The target is a DUF1499 domain-containing protein from Chloroflexota.

Target sequence: MSYTIKNTKTYEQPEDKVFQAAQKAIAGLEGKVLSEDDTAKTIHGQFDKKIHGKVLGDRSQILIEIKAADANQSEISIEAFPINPVGQKLMFGARKGVVPKVVSWFWAHFEHNLNK

Starting nanobody sequence: EVQLVESGGGVVQPGGSLRLSCAASGFIDEFHIFYWYRQAAGIERELIASIINGELAFYVDSVKGRFTISRDNSENTMYLQMNSLRAEDTGLYYCATSNLLEPSIDKVWGQGTLVTVSS

Structure prediction before any mutation:
């Protein structure tokens, strides 16, 4: 069983607006940006095992890629997964509920910040 | 298949209060987000509030401090408490829901409930 969640969604918004909303979503989850590339529209984020006072139990990471889709549309793809104490992707032994909650909170913050 | 039914709309004077309800039937899990949208005549629906899992709520600036979204997890029912209502709050209020972990699934919408704020 994989703990990794991969989602792709399309929005009628410019790439820069989608990129900014993704940045704000990471911040909304008290995450840190490990790296980002404004030209390639990619973000590598990390979340602690405790977010807004709630202990989820595992740390996690999110990989974000944004690209142009059909006219006036941008596509955002995410890949989220739990990590061990040294930052390596966990293939087993992780808590099953952590990444689903992080992903659902990410999308909720993202859509709020995108405003449409 | 999920269905939503709004209720609680009506006519109220400026400064008054209303409580809207959104009853959901069908499969709802903890990854469903619930929204309230409103639509004034002649303009597009606007998102005004959303809530996920009864614990994370968002509001647009025009309703912050006046409206409160909440959800009773034991009942598939979501609420919007609207206080200090203004004439510009008049419109058709829709609830909607989607599962945030299913990327290709469109929102499910209710049919709306009318709120009129007038003296």
């Amino acid at each position: 069983m994989s703990y990794t969640i991969k989602n792709t969604k399309t929005y009628e918004q410019p790439e820069d607006k989608v990129f900014q909303a993704a940045q704000k979503a990471i911040a909304g989850l008290e995450g840190k940006v490990l790296s980002e590339d404004d030209t390639a529209k990619t973000i590598h984020g990390q979340f602690d095992k405790k977010i807004h006072g709630k202990v989820l139990g595992d740390r996690s990471q999110i990989l974000i890629e944004i690209k142009a889709a059909d006219a006036n549309q941008s596509e955002i793809s995410i890949e989220a997964f739990p990590i061990n104490p040294v930052g390596q992707k966990l293939m087993f032994g992780a808590r099953k509920g952590v990444v689903p909650k992080v992903v659902s909170w990410f999308w909720a913050h993202f859509e709020h910040n995108l405003n449409k | 298949e999920v269905q939503l039914v709004e209720s609680g709309g009506g006519v109220v004077q400026p400064g008054g209060s209303l409580r809207l309800s959104c009853a959901a039937s069908g499969f709802i899990d903890e990854f469903h987000i619930f929204y309230w949208y409103r639509q004034a005549a002649g303009i597009e629906r606007e998102l005004i509030a959303s809530i996920i899992n009864g614990e994370l709520a968002f509001y647009v600036d025009s309703v912050k401090g006046r409206f409160t979204i909440s959800r009773d997890n034991s009942e598939n029912t979501m609420y919007l408490q609207m206080n200090s209502l203004r004439a510009e709050d008049t419109g058709l209020y829709y609830c909607a829901t989607s599962n945030l972990l299913e990327p290709s699934i469109d929102k499910v919408w209710g049919q709306g409930t009318l709120v009129t704020v007038s003296s």

All structures and binding outcomes described here are computed predictions, and none has been measured.

E55T+L100Y makes the modelled interface deteriorate sharply relative to the starting nanobody, which remains the template. In the template, E55 in CDR2 forms salt bridges with target K54 and K101, while L100 in CDR3 rests against target S104, W107 and A108. The mutant cannot be placed reliably, so its contacts cannot show which mutation is responsible.

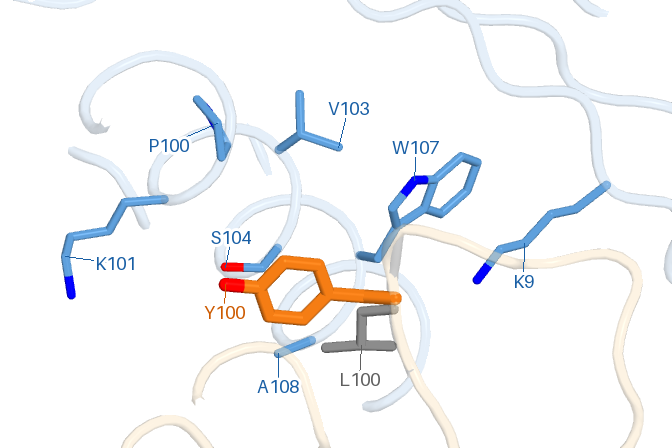
L100Y overlaid on the template's pose, with the old side chain gray, the new one orange and target residues, including S104, W107 and A108, blue. Here and below, any dashes link polar atoms that lie close in one sampled model; some don't hold up in repeat predictions, and the text doesn't count them.

With F58I+L100Y, the modelled interface deteriorates. I58 keeps the phenylalanine's partners, but Y100 leaves target S104 and A108 and reaches target N7, K9 and E111. The nanobody shifts, and its Y35 loses a hydrogen bond to target E111. Tyrosine may be too bulky for the leucine's site, though its effect is not isolated.

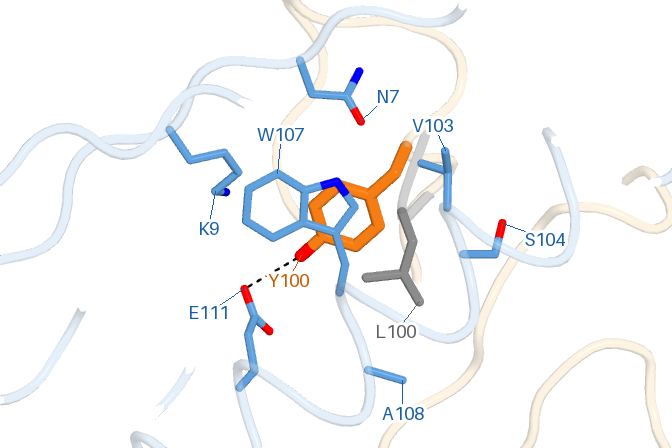
L100Y among target N7, K9, W107 and E111.

L56F+S98Q improves the modelled interface and becomes the template. In CDR2, L56 touches only target W105, whereas F56 also reaches target L29, H52 and H109. In CDR3, Q98 grazes target K9 and E111, where serine has no stable partner. The larger ring plausibly fills a mostly aromatic patch, although both mutations may contribute.

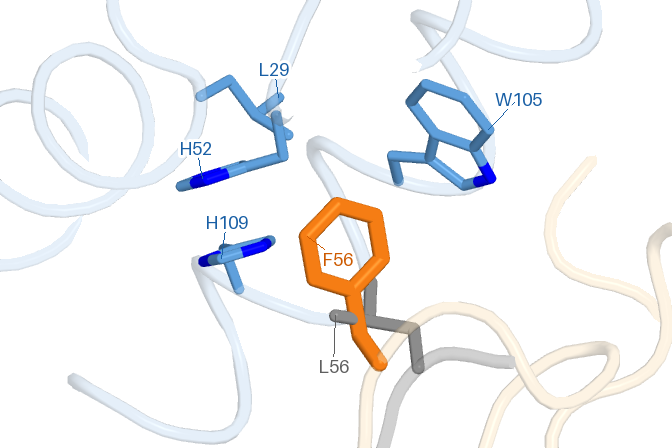
L56F with target L29, H52, W105 and H109.

Under F56L+S104D, the modelled interface deteriorates greatly. Binder position 56 is again left with only target W105, and D104 loses the serine's faint contact with target T8. This supports a role for the ring at 56, but the added charge in CDR3 could also be costly.

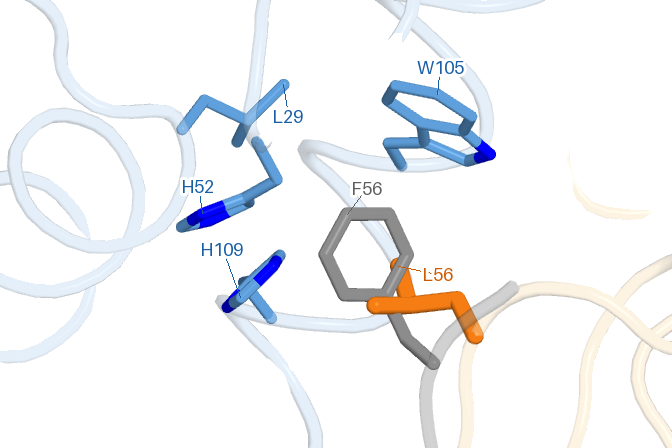
F56L with target L29, H52, W105 and H109.

F58Q causes the modelled interface to deteriorate. F58 in CDR2 lies across A108, H109 and H112 of a target helix. Glutamine still meets both histidines and hydrogen-bonds to the A108 backbone, but binder Y35 loses target E111 and binder F56 loses target L29. A nonpolar side chain here may help seat its neighbours.

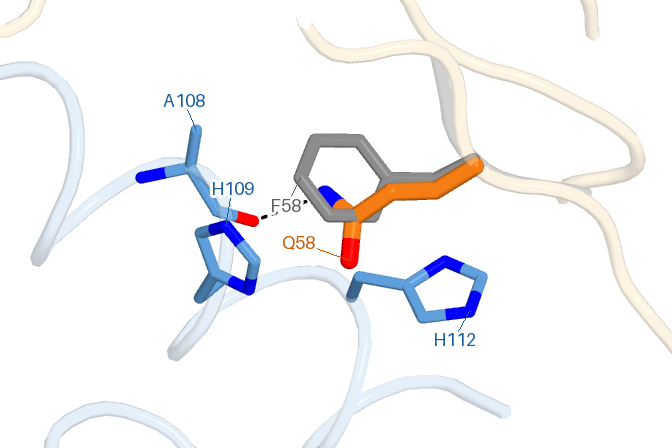
F58Q beside target A108, H109 and H112.

The modelled interface improves with P103N, and this mutant becomes the template. The CDR3 proline leans on target N7 and W107, with a backbone hydrogen bond to target K9. Asparagine instead hydrogen-bonds to target N7 and the backbone of target T8, while the backbone of binder E102 takes up the bond to K9. An amide seems well suited to the polar groups along this target strand.

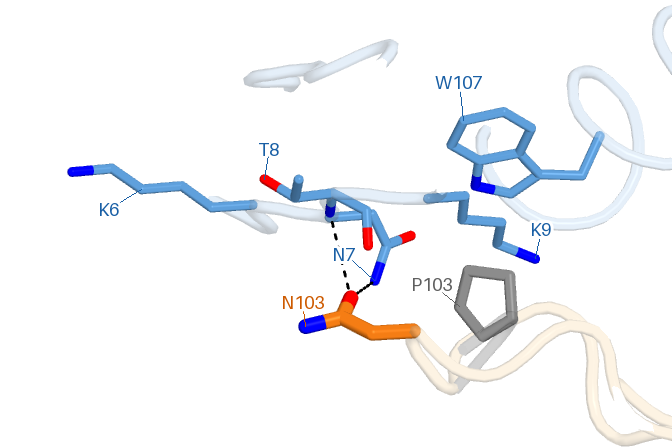
P103N with target N7, T8, K9 and W107.

Y59I brings a large deterioration of the modelled interface. Y59 only brushes target H112, and isoleucine makes no lasting contact. The nanobody nevertheless moves, and its Y37 replaces Y35 as a partner of target E111. So small a local loss does not explain the result.

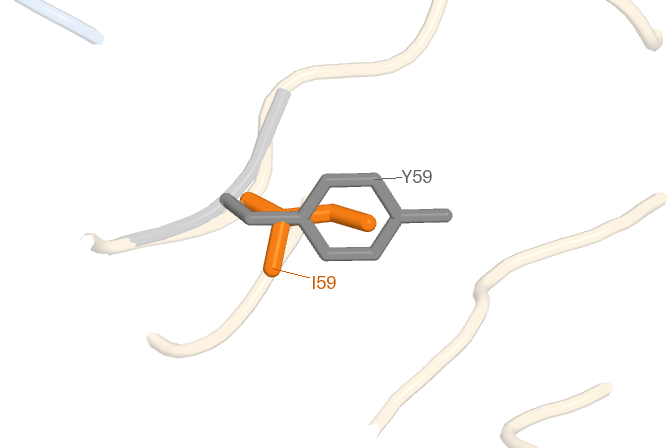
Y59I, with the template overlaid on the mutant's pose.

F31N+I105T leaves the modelled interface about the same, and the template is kept. In CDR1, N31 retains target S104 but gives up the phenylalanine's contact with target P100. In CDR3, T105 sits against target K9 and Y11 just as isoleucine does, so a smaller branched residue appears sufficient.

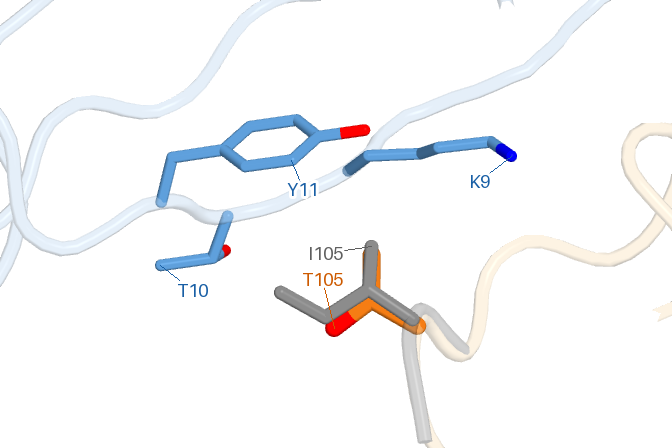
I105T beside target K9, T10 and Y11.

E55Y makes little difference to the modelled interface and is not carried forward. Tyrosine lacks the glutamate's hydrogen bond to target W105 but still lies against that residue and target K54. In this template, a negative charge at binder position 55 seems dispensable.

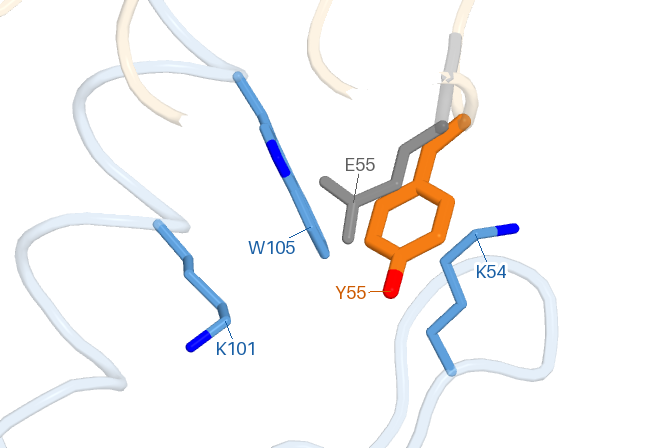
E55Y near target K54, K101 and W105.

With E30D+E55V, the modelled interface holds steady and the template stays. The shorter D30 in CDR1 loses the salt bridge to target K101, and V55 keeps target K54 but not W105. Binder F31 gains contact with target K101, which may offset these losses.

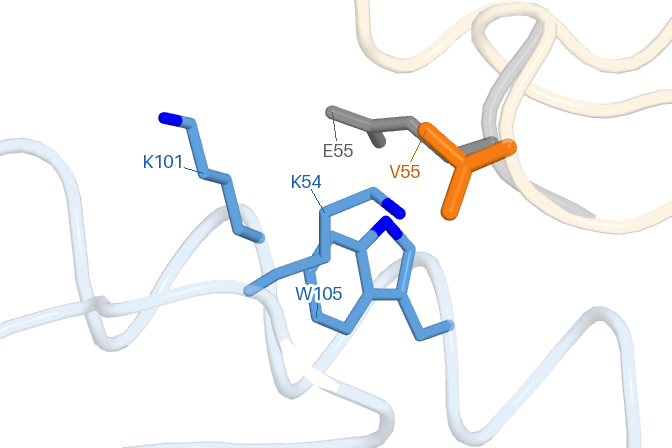
E55V near target K54, K101 and W105.

F58M leaves the modelled interface essentially unchanged and is not adopted. Methionine covers target A108, H109 and H112 as phenylalanine does, and binder L47, S50 and Y59 gain contacts with that last histidine. Set beside F58Q, this suggests that nonpolar bulk matters more here than an aromatic ring.

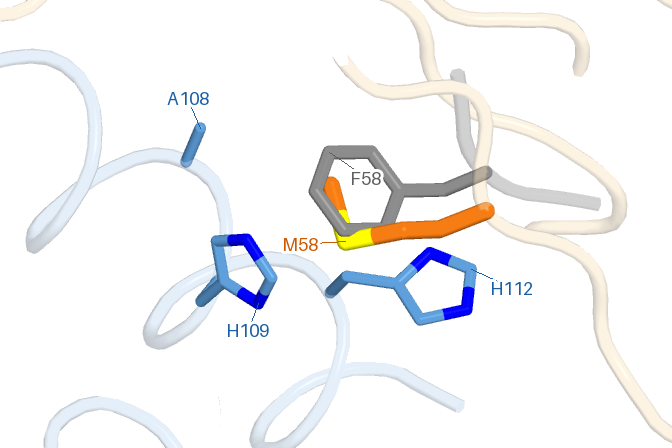
F58M beside target A108, H109 and H112.

The modelled interface deteriorates with L100H. Histidine keeps the leucine's contacts with target S104, W107 and A108 and its backbone hydrogen bond to target K9, although binder L101 loses target S104. The contacts explain little, but a rigid, polar ring may fit less well than leucine, which would also agree with both L100Y mutants.

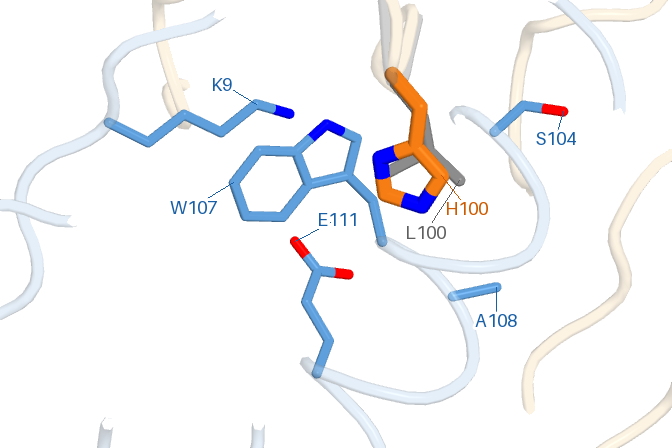
L100H among target K9, S104, W107 and A108.

F31N on its own makes the modelled interface deteriorate severely. Phenylalanine covers target P100 and S104, whereas asparagine hardly reaches P100. The pose changes, separating binder I33 and I52 from target A108 and binder Y35 from target E111. The ring may help hold the nanobody in position, but the contacts do not explain why the same mutation is tolerated alongside I105T.

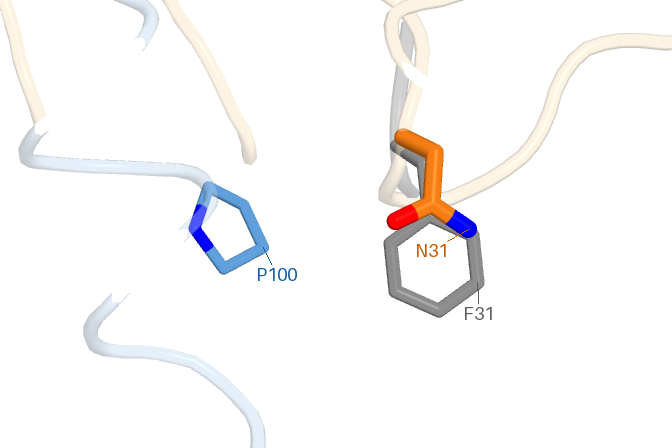
F31N near target P100, with the template overlaid on the mutant's pose.

F56Y has no clear effect on the modelled interface, so the template keeps phenylalanine. Tyrosine occupies the same patch of target L29, H52, W105 and H109 and adds a hydrogen bond to H52. The shared ring appears to be what counts.

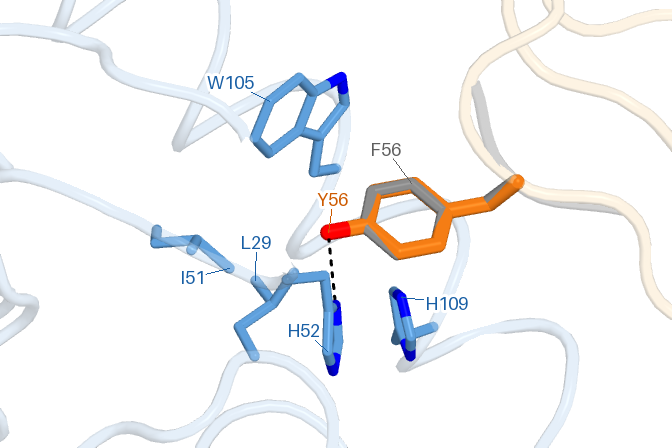
F56Y with target L29, H52, W105 and H109.

After E102T+I105T, the modelled interface is much as before, and neither mutation is kept. T102 loses the backbone hydrogen bond to target K9 and only skims the strand, while T105 preserves the contacts with target K9 and Y11. That particular hydrogen bond seems expendable.

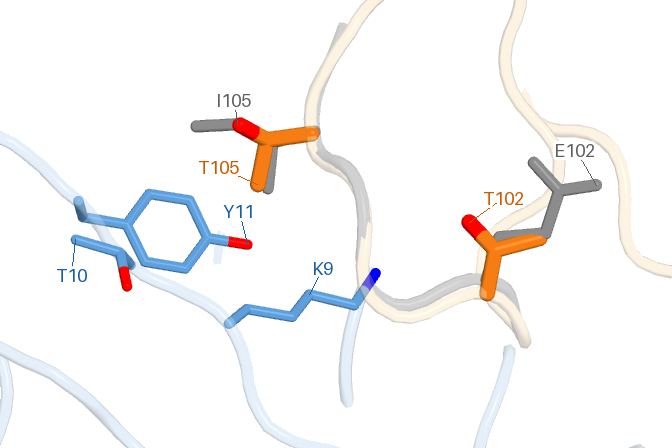
E102T+I105T beside target K9, T10 and Y11.

Y59T+I105A leaves the modelled interface level with the template, which stays. T59 grazes target H112 as tyrosine does. A105 keeps target Y11 but loses target K9, and a new salt bridge from binder K107 to target E111 may compensate. At least in this pairing, binder position 59 needs no ring.

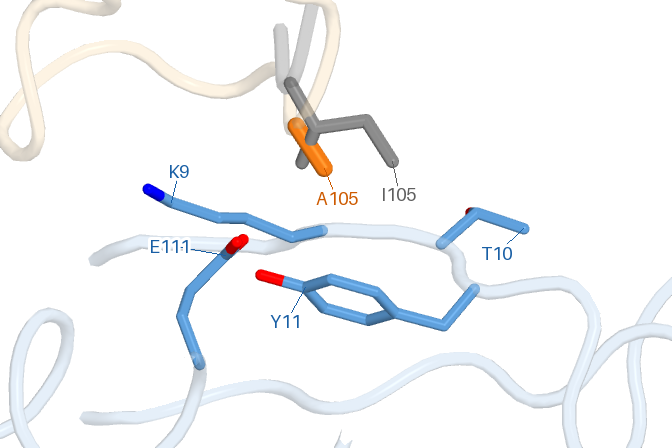
I105A near target K9, Y11 and E111.

With Y59F, the modelled interface neither improves nor deteriorates appreciably, and the template is retained. Phenylalanine makes the same glancing contact with target H112, suggesting that the tyrosine hydroxyl contributes little.

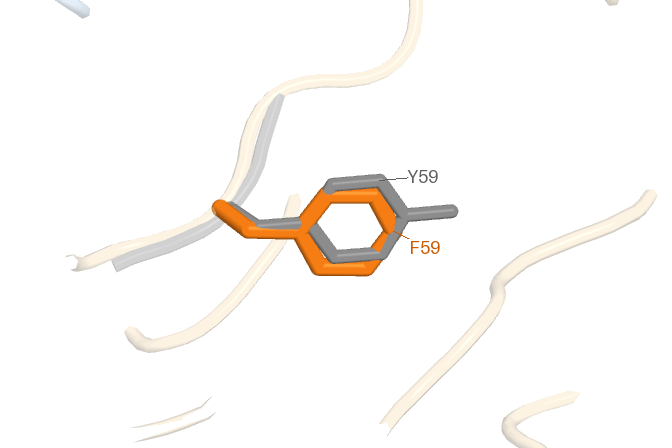
Close-up of Y59F on the nanobody.

H32Y produces no real change in the modelled interface and is not taken up. Neither side chain at this CDR1 position makes persistent contact with the target, which probably accounts for the tolerance.

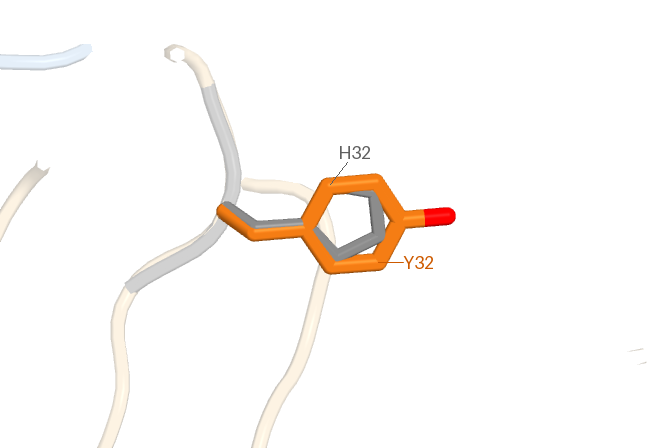
Close-up of H32Y on the nanobody.

E30K makes the modelled interface deteriorate sharply. The salt bridge to target K101 disappears, binder F31 loses target S104, binder L101 loses target P100, and binder Q98 loses a hydrogen bond to target E111. Since E30D+E55V gives up the same bridge without evident cost, repulsion between the two lysines is the likelier cause.

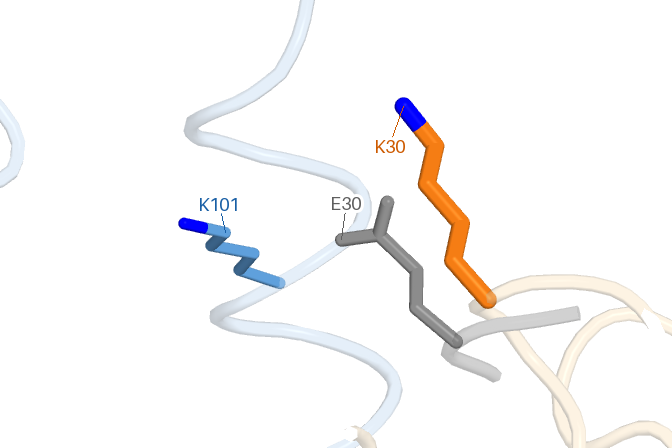
E30K near target K101.

The best design overall carries L56F+S98Q+P103N. Its modelled interface is greatly improved over the start and is predicted with confidence.

Final nanobody sequence: EVQLVESGGGVVQPGGSLRLSCAASGFIDEFHIFYWYRQAAGIERELIASIINGEFAFYVDSVKGRFTISRDNSENTMYLQMNSLRAEDTGLYYCATQNLLENSIDKVWGQGTLVTVSS

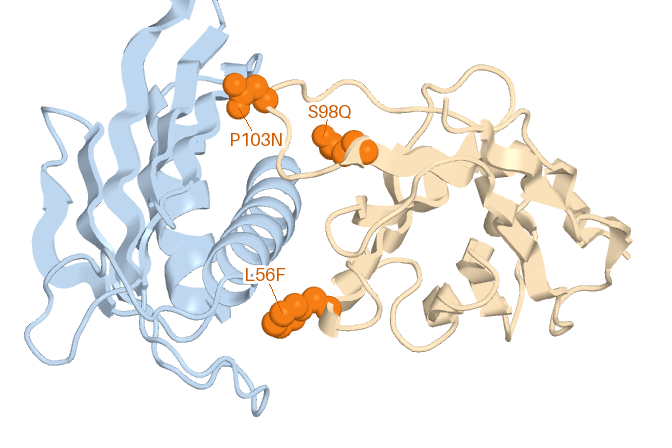
The whole final complex, with the target pale blue, the nanobody pale orange and the side chains that differ from the start as orange spheres.

The predictions favor a binder that covers the target's helical face from P100 to H112 with nonpolar side chains and meets the neighbouring strand with hydrogen bonds. In CDR2, that means phenylalanine or tyrosine at 56 against target L29, H52, W105 and H109, and phenylalanine or methionine at 58 over target A108, H109 and H112. In CDR3, it means leucine at 100 against target S104, W107 and A108, and asparagine at 103 bonding to target N7 and T8. The best model also places binder F31 and L101 on target P100 and S104, and has binder Y35 and Q98 hydrogen-bonding to target E111.

Binder positions 32, 55, 102 and 105 accept some variation. The predictions argue against lysine at 30, a return to leucine at 56, glutamine at 58, isoleucine at 59 and polar rings at 100, while asparagine at 31 is tolerated only in the mutant that also carries I105T.